# Reworking an antibody Fv against an S26 signal peptidase

A glutamate on a β-strand stood out in this site, since both chains of the starting antibody Fv reached it. It belonged to the target, an S26 family signal peptidase from a Chloroflexota bacterium. Every structure and outcome here was predicted by computation, and none was measured.

Target sequence: MREVRVRARTPRGLTVLYLLRVKGDSMSPTLEEGHAVIGLSPRLIAVKPGRIIAFQRGADLYIKRALTREGDGWFVVGDNPARSTDSRRFGPVPQSAIRAVAVLGLAPLAFNLRRLLPI

Starting Fv: VH: QVQLVQSGAEVKKPGSSVKVSCKASGYTFTDYGIHWVRQAPGQGLEWMGVIFPKFKYIDYNQRFKGRVTITADESTSTAYMELSSLRSEDTAVYYCARPYEYSLIPAYWGQGTLVTVSS VL: DIVMTQTPLSLSVTPGQPASISCRSSRSSQPYDGRLYPHWYLQKPGQSPQLLIYKNSNRFIGVPDRFSGSGSGTDFTLKISRVEAEDVGVYYCSQTSYMPVTFGQGTKLEIK

A model of the two together, with the target as the first chain:
Amino acid sequence: MREVRVRARTPRGLTVLYLLRVKGDSMSPTLEEGHAVIGLSPRLIAVKPGRIIAFQRGADLYIKRALTREGDGWFVVGDNPARSTDSRRFGPVPQSAIRAVAVLGLAPLAFNLRRLLPI
Amino acid sequence: QVQLVQSGAEVKKPGSSVKVSCKASGYTFTDYGIHWVRQAPGQGLEWMGVIFPKFKYIDYNQRFKGRVTITADESTSTAYMELSSLRSEDTAVYYCARPYEYSLIPAYWGQGTLVTVSS
Amino acid sequence: DIVMTQTPLSLSVTPGQPASISCRSSRSSQPYDGRLYPHWYLQKPGQSPQLLIYKNSNRFIGVPDRFSGSGSGTDFTLKISRVEAEDVGVYYCSQTSYMPVTFGQGTKLEIK
Repeated sequence: MREVRVRARTPRGLTVLYLLRVKGDSMSPTLEEGHAVIGLSPRLIAVKPGRIIAFQRGADLYIKRALTREGDGWFVVGDNPARSTDSRRFGPVPQSAIRAVAVLGLAPLAFNLRRLLPI
Repeated sequence: QVQLVQSGAEVKKPGSSVKVSCKASGYTFTDYGIHWVRQAPGQGLEWMGVIFPKFKYIDYNQRFKGRVTITADESTSTAYMELSSLRSEDTAVYYCARPYEYSLIPAYWGQGTLVTVSS
Repeated sequence: DIVMTQTPLSLSVTPGQPASISCRSSRSSQPYDGRLYPHWYLQKPGQSPQLLIYKNSNRFIGVPDRFSGSGSGTDFTLKISRVEAEDVGVYYCSQTSYMPVTFGQGTKLEIK
């Protein structure tokens, strides 16, 4: 679940937009390998139960579903739990590590838009 | 107010199964998880698993090796825990519990269901 | 699994005196700080567990202010400033940061 991203920043140097590429199958079938994900900073769109988030873990960004609040952050799980290393193993993700809330998913070839925010 | 009402006590033979119900009221059933926790006589609390119906998320304590099945019926606001291949050491009080707010913290507990497994 | 270790396992207290229960978590080697915000429960005789303190130091609704939680890292404490007869029962610490959810072994509090 490590991926390269493109970022946009505010005048204060705060990143507000992320373009991410999905690697691995921990979010299958919701997000498949090679899908692009567009995310917005949590300063613009709040993390809520059921939203997909991107967060920093070491040198890389990871994508998981925020299940519940725990501690000072969020307990995250993959949509494909058997193939996911997530908060069940490494504990809650601190709010300070959260970079984006995913809002759109795009298939690589067809650019099929997929709403990622729960209604 | 949140209320969890469990099914009545059961006496079972080794090798059989038991299914305990937990009917929820006073809140929107699908917005929260339901934990199952058991307590053998004179012993501490043992977590069995959790279901979050809205997110189709279920997690089990692996100590039960697939003997436990947790389900939910949204139309009746009722969660179920089924334990199969019963042994005498499965004699315990079985509790359901709803988390505090959007968390994993067990907060509102059912009254408990005594399951006695004896020859 | 995260092990929650309580001390003492049994405590006998004169009414009106303070009581203190310790809970120590096993440390995970996971990359996020390993901060735990334990929860505390009281199980009175013949009753279901009841939540007292959540996320280390927050009292659950209806819990008297003589109960307080504190600690950091892997060492946490529940304090009762003045024990009353209604406080008799078994106290459990718990963690929900890692799966499976785990509880301490319990501390039985009795009145002398």

H: and L: mark the binder's heavy and light chains, each numbered sequentially, and residues without a prefix belong to the target. Each mutant was built on the reference, the best design so far, and compared with it.

## 1. H:F52K and L:P31L

H:Phe52 in CDR-H2 rested against Leu67 and Thr68, while L:Pro31 in CDR-L1 had no consistent partner. The mutant scored far below the reference. It could not be placed reliably on the target. Putting a charge against nonpolar Leu67 may have hurt, as may freeing a loop from its proline.

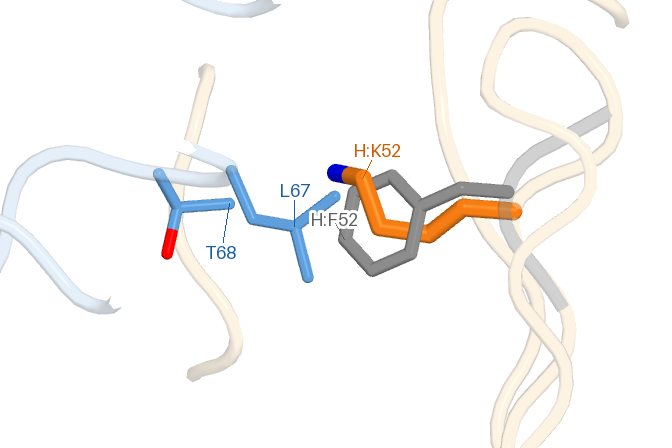
H:F52K beside Leu67 and Thr68, with the old side chain gray, the new one orange and target residues blue. Only one of the repeated predictions is pictured each time, with dashes for its possible hydrogen bonds; the text follows the consensus of the predictions, so the two can differ.

## 2. H:L104R

H:Leu104 in CDR-H3 touched Glu70 and Phe75, and its backbone hydrogen-bonded to Glu70. Arginine scored below the reference. It lay against Thr68 and Phe75, losing the Glu70 bond and forming no salt bridge, which suggested that its charge was poorly positioned.

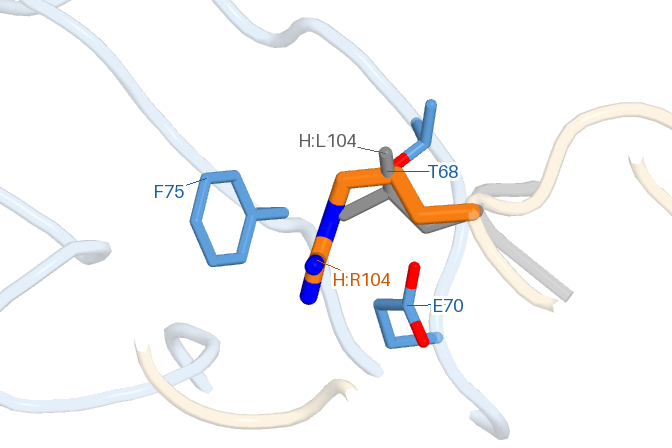
H:L104R with Thr68, Glu70 and Phe75.

## 3. H:L104Y and L:Y98K

Tyrosine replaced the leucine beside Glu70 and Phe75, and lysine replaced L:Tyr98 of CDR-L3, which covered Arg89, Phe90 and Gly91. Together they scored below the reference. H:Tyr104 kept the backbone bond and touched Leu67, Thr68 and Phe75, but L:Lys98 reached only Phe90. L:Thr96 also let go of Glu70, and L:Ser97 of Pro92, so a loosened CDR-L3 was a plausible cause.

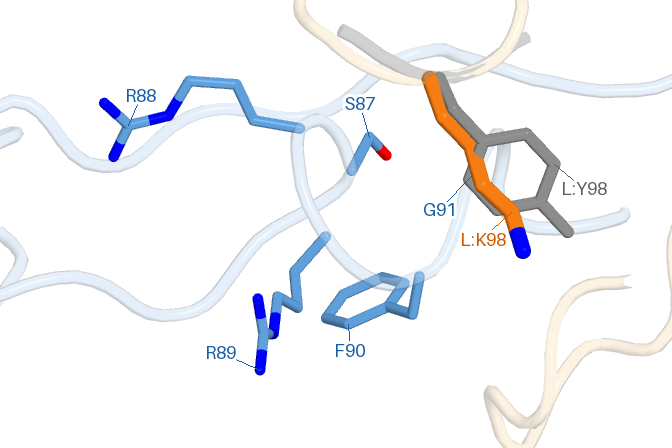
L:Y98K near Arg89, Phe90 and Gly91.

## 4. H:F55M and H:L104F

H:Phe55 in CDR-H2 sat on Pro49, Gly50 and Leu67, and H:Leu104 on Glu70 and Phe75. This pair scored below the reference. H:Met55 kept the same partners, whereas H:Phe104 met Leu67 and Phe75 but left Glu70. L:Tyr32 traded Phe90 and Pro94 for Gly58. The missing Glu70 bond may have mattered, though neither change was tested alone.

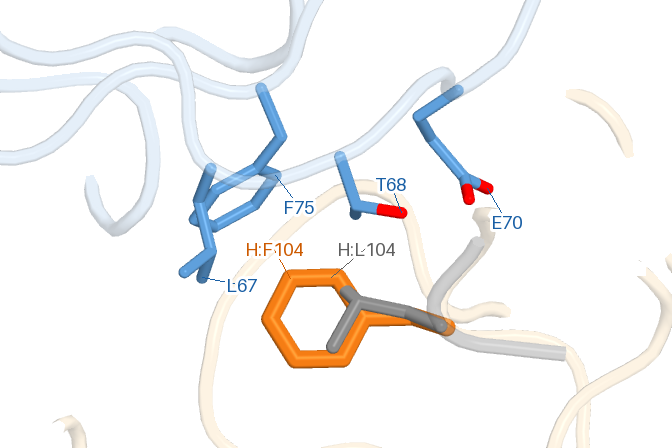
H:L104F among Leu67, Thr68, Glu70 and Phe75.

## 5. L:T96I

L:Thr96 in CDR-L3 hydrogen-bonded to Glu70. With isoleucine there, the design scored below the reference. L:Ile96 still touched Glu70 but had no hydroxyl to offer its carboxylate, and L:Tyr32 lost Phe90 and Pro94. These losses apparently outweighed new heavy-chain contacts with Thr68 and Arg88.

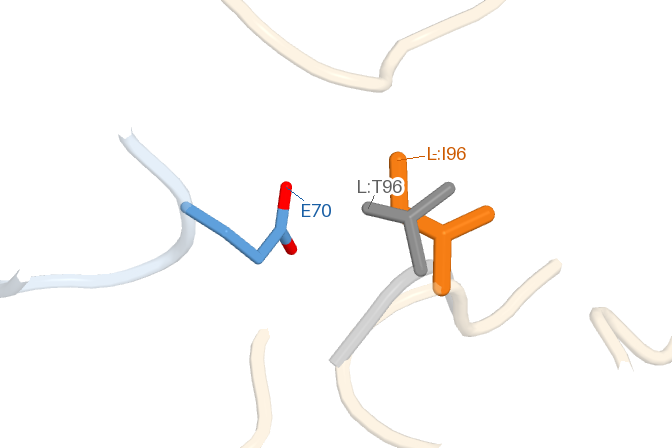
L:T96I next to Glu70.

## 6. H:L104K and L:G34A

Lysine replaced the leucine by Glu70 and Phe75, and alanine replaced L:Gly34, a CDR-L1 residue with no lasting contact. The mutant scored above the reference, and both changes were carried forward.

H:Lys104 kept the leucine's contacts and backbone bond, adding Thr68 and a salt bridge to Glu70. Its slender chain seemed able to lie along Phe75 while delivering a charge, as arginine had not. L:Ala34 touched Asp72 and Pro92 and bonded to Pro92 backbone to backbone. Nearby, L:Tyr32 left Phe90 and Pro94, gaining Gly58 and a backbone bond to Arg57. H:Tyr57 reached Arg88, while L:Tyr98 lost Arg89. Either change, or both, could have supplied the gain.

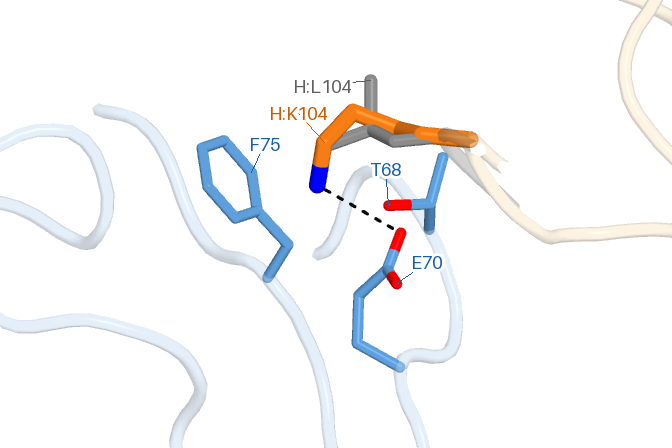
H:L104K with Thr68, Glu70 and Phe75.

## 7. H:S103Y and L:Y32V

H:Ser103 in CDR-H3 only grazed Thr68, Arg69 and Glu70, while L:Tyr32 in CDR-L1 engaged Arg57 and Gly58. The result scored far below the reference. No dependable binding arrangement emerged, so crowding by the new tyrosine and loss of the light-chain ring remained guesses at the cause.

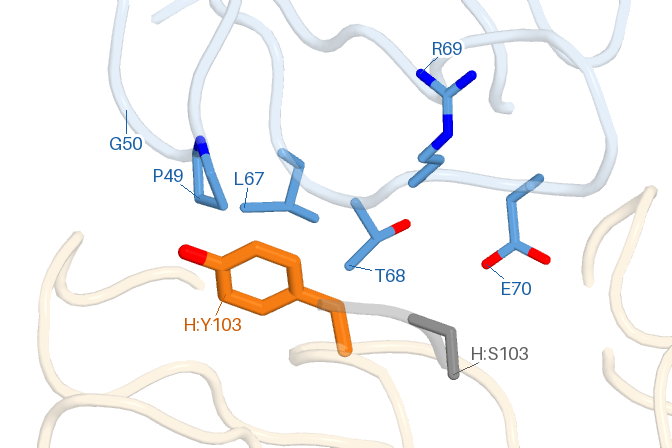
H:S103Y laid onto the reference's pose, near Thr68, Arg69 and Glu70.

## 8. H:K104Y and L:K55M

H:Lys104 held the salt bridge to Glu70, and L:Lys55 in CDR-L2 brushed Gly71. Without these lysines, the mutant scored far below the reference. H:Tyr104 touched Leu67, Thr68 and Phe75 but not Glu70, which now had L:Met55 against it. The backbone bond of L:Ala34 moved from Pro92 to Phe90. Depriving Glu70 of its countercharge probably contributed to the drop.

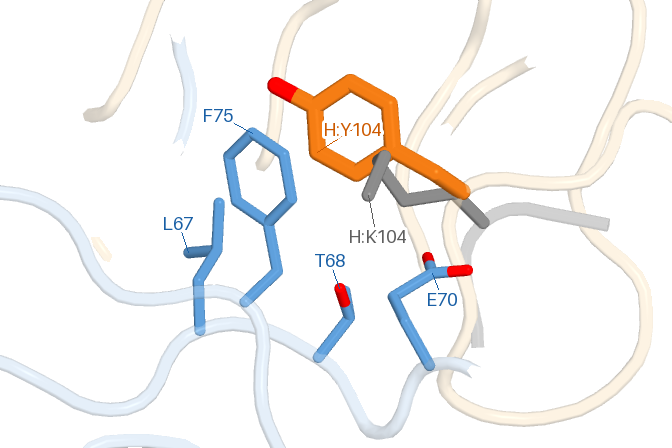
H:K104Y among Leu67, Thr68, Glu70 and Phe75.

## 9. H:F55L and L:Y32F

H:Phe55 covered Pro49, Gly50 and Leu67, and L:Tyr32 lay against Arg57 and Gly58. This mutant scored about level with the reference and was not adopted. H:Leu55 gave up only Gly50, and L:Phe32 kept both partners and the backbone bond to Arg57. The tyrosine hydroxyl therefore seemed dispensable.

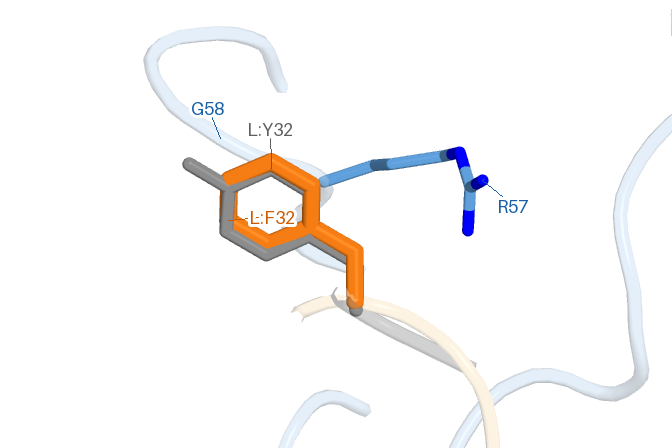
L:Y32F beside Arg57 and Gly58.

## 10. H:Y57M and L:D33M

H:Tyr57 in CDR-H2 contacted Leu67, Val77 and Arg88. L:Asp33 in CDR-L1 touched Gly91 and formed a salt bridge with the target's Arg57. The two methionines scored below the reference. H:Met57 retained its neighbours, but L:Met33 found no stable partner, and L:Tyr32 lost Arg57 and Gly58. This pointed to CDR-L1 losing a polar anchor, without ruling out a cost from the heavy-chain change.

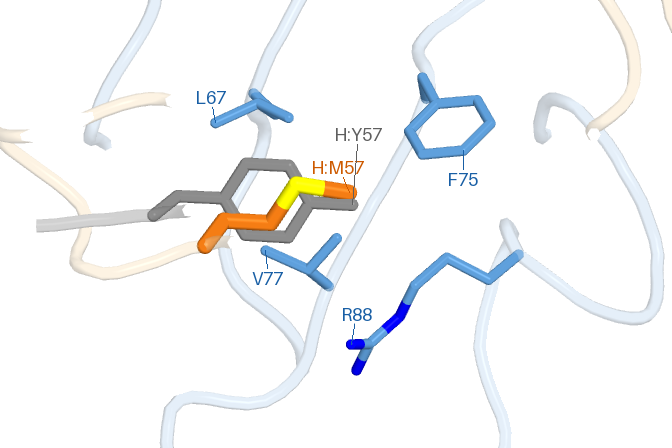
H:Y57M with Leu67, Phe75, Val77 and Arg88.

## 11. L:S97N

L:Ser97 in CDR-L3 leaned on Pro92. Asparagine scored roughly even with the reference, so serine stayed. The Pro92 contact persisted, while L:Arg35 gained a backbone bond to Asp72 and L:Asp33 lost Gly91, perhaps an even trade.

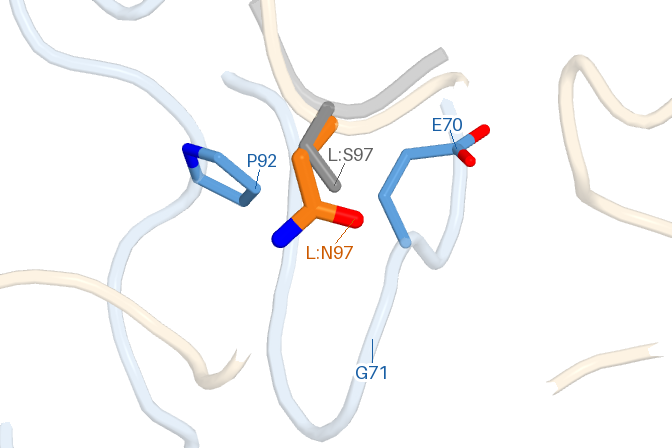
L:S97N near Glu70, Gly71 and Pro92.

## 12. H:Y57E

Glutamate replaced the CDR-H2 ring that lay on Leu67, Val77 and Arg88. It scored far below the reference. The predicted complex was too uncertain for contacts to be read. A carboxylate probably suited this largely hydrophobic patch poorly, despite Arg88 nearby.

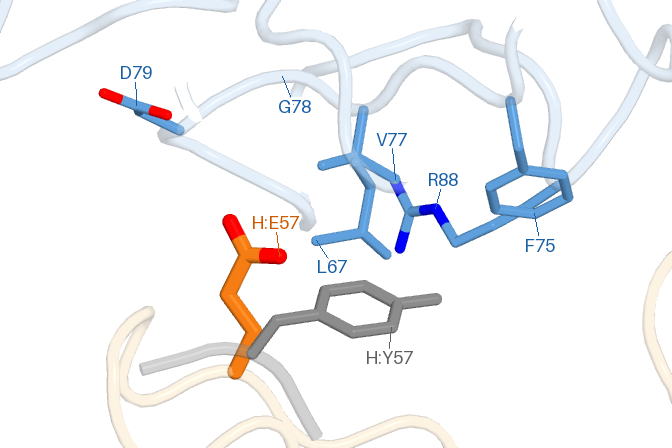
H:Y57E laid onto the reference's pose, near Leu67, Phe75, Val77 and Arg88.

## 13. L:D33S

L:Asp33 paired its charge with Arg57 and touched Gly91. The serine mutant scored above the reference and took its place. L:Ser33 hydrogen-bonded to Arg57 and the backbone of Phe90. Around it, L:Gln30 reached Phe90, L:Ala34 reached Pro94, and the backbone of L:Pro31 bonded to Arg57. A smaller polar residue apparently let the loop settle closer, more than repaying the lost salt bridge.

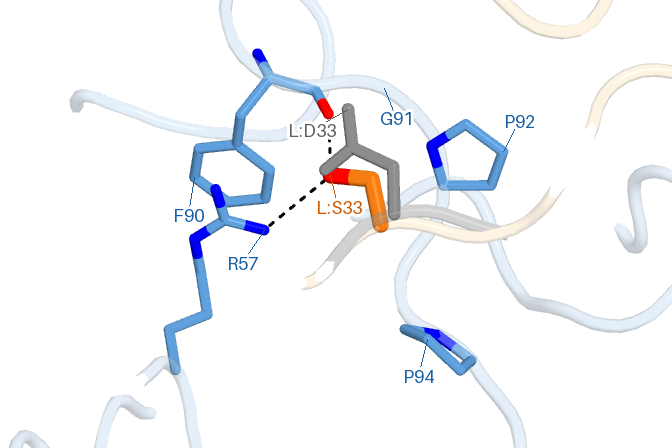
L:D33S with Arg57, Phe90, Gly91, Pro92 and Pro94.

## 14. H:Y57W and H:Y102D

H:Tyr57 rested on Leu67, Val77 and Arg88, while H:Tyr102 in CDR-H3 touched Pro49 and shared a backbone hydrogen bond with Arg69. The combination scored above the reference, and both changes were kept.

H:Trp57 added Phe75 to the tyrosine's partners. H:Asp102 retained Pro49 and the backbone bond, and formed a salt bridge with Arg69. In CDR-L3, L:Met99 regained a backbone bond with Arg88 seen in the starting design, and L:Tyr98 exchanged Pro92 for Arg89. Broader hydrophobic cover and the new charge pair were both plausible contributors, but could not be separated.

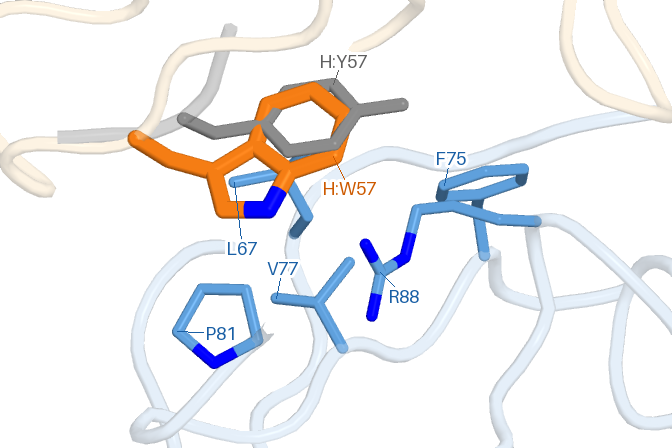
H:Y57W among Leu67, Phe75, Val77, Pro81 and Arg88.

## 15. H:F55I and L:S33V

H:Phe55 lay over Pro49, Gly50 and Leu67, and L:Ser33 bonded to Arg57 and Phe90. With these branched replacements, the design scored below the reference. H:Ile55 touched Arg65 and Leu67, leaving Pro49 and Gly50. L:Val33 met only Gly91, while L:Gln30 lost Phe90 and L:Pro31 its Arg57 bond. Removing the hydroxyl likely undid the loop's polar network, though the isoleucine may have added to the cost.

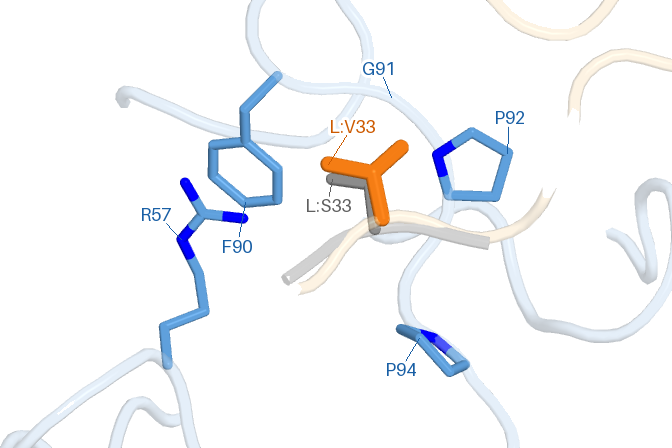
L:S33V near Arg57, Phe90 and Gly91.

## The final design

Mutant 14 was the best overall and scored far above the start, with a confidently predicted interface. It carried H:Y57W, H:Y102D, H:L104K, L:D33S and L:G34A.

Final Fv: VH: QVQLVQSGAEVKKPGSSVKVSCKASGYTFTDYGIHWVRQAPGQGLEWMGVIFPKFKWIDYNQRFKGRVTITADESTSTAYMELSSLRSEDTAVYYCARPYEDSKIPAYWGQGTLVTVSS VL: DIVMTQTPLSLSVTPGQPASISCRSSRSSQPYSARLYPHWYLQKPGQSPQLLIYKNSNRFIGVPDRFSGSGSGTDFTLKISRVEAEDVGVYYCSQTSYMPVTFGQGTKLEIK

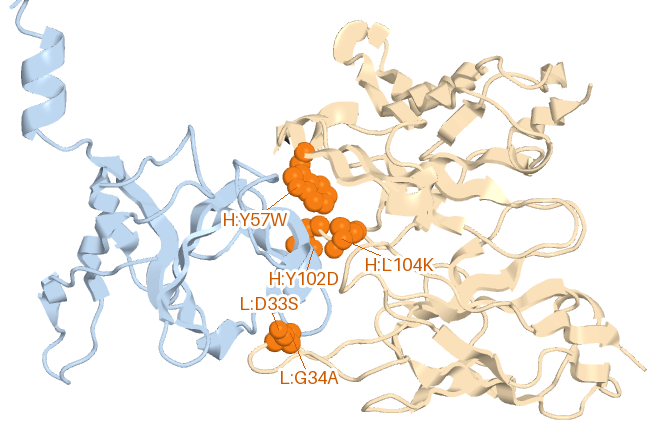
The final complex, with the target pale blue, the binder pale orange and side chains that differ from the start as orange spheres.

## What the target wanted

The predictions favored hydrophobic cover from CDR-H2: H:Phe52 and H:Phe55 around Leu67, and H:Trp57 extending over Phe75 and Val77. In CDR-H3 they favored complementary charges, H:Asp102 for Arg69 and H:Lys104 for Glu70, although each arrived alongside another change. Glu70 also preferred the hydroxyl of L:Thr96, while L:Tyr98 and L:Met99 covered Arg88 through Gly91. In CDR-L1, small L:Ser33 and L:Ala34 bonded to Arg57 and the backbones of Phe90 and Pro92, beside an aromatic ring at L:32.

The clearest things to avoid were an acid at H:57, arginine at H:104 and isoleucine at L:96. Rings at H:103 or H:104, nonpolar residues at L:33, and loss of the rings at H:52, L:32 or L:98 were also disfavored, but only in paired changes.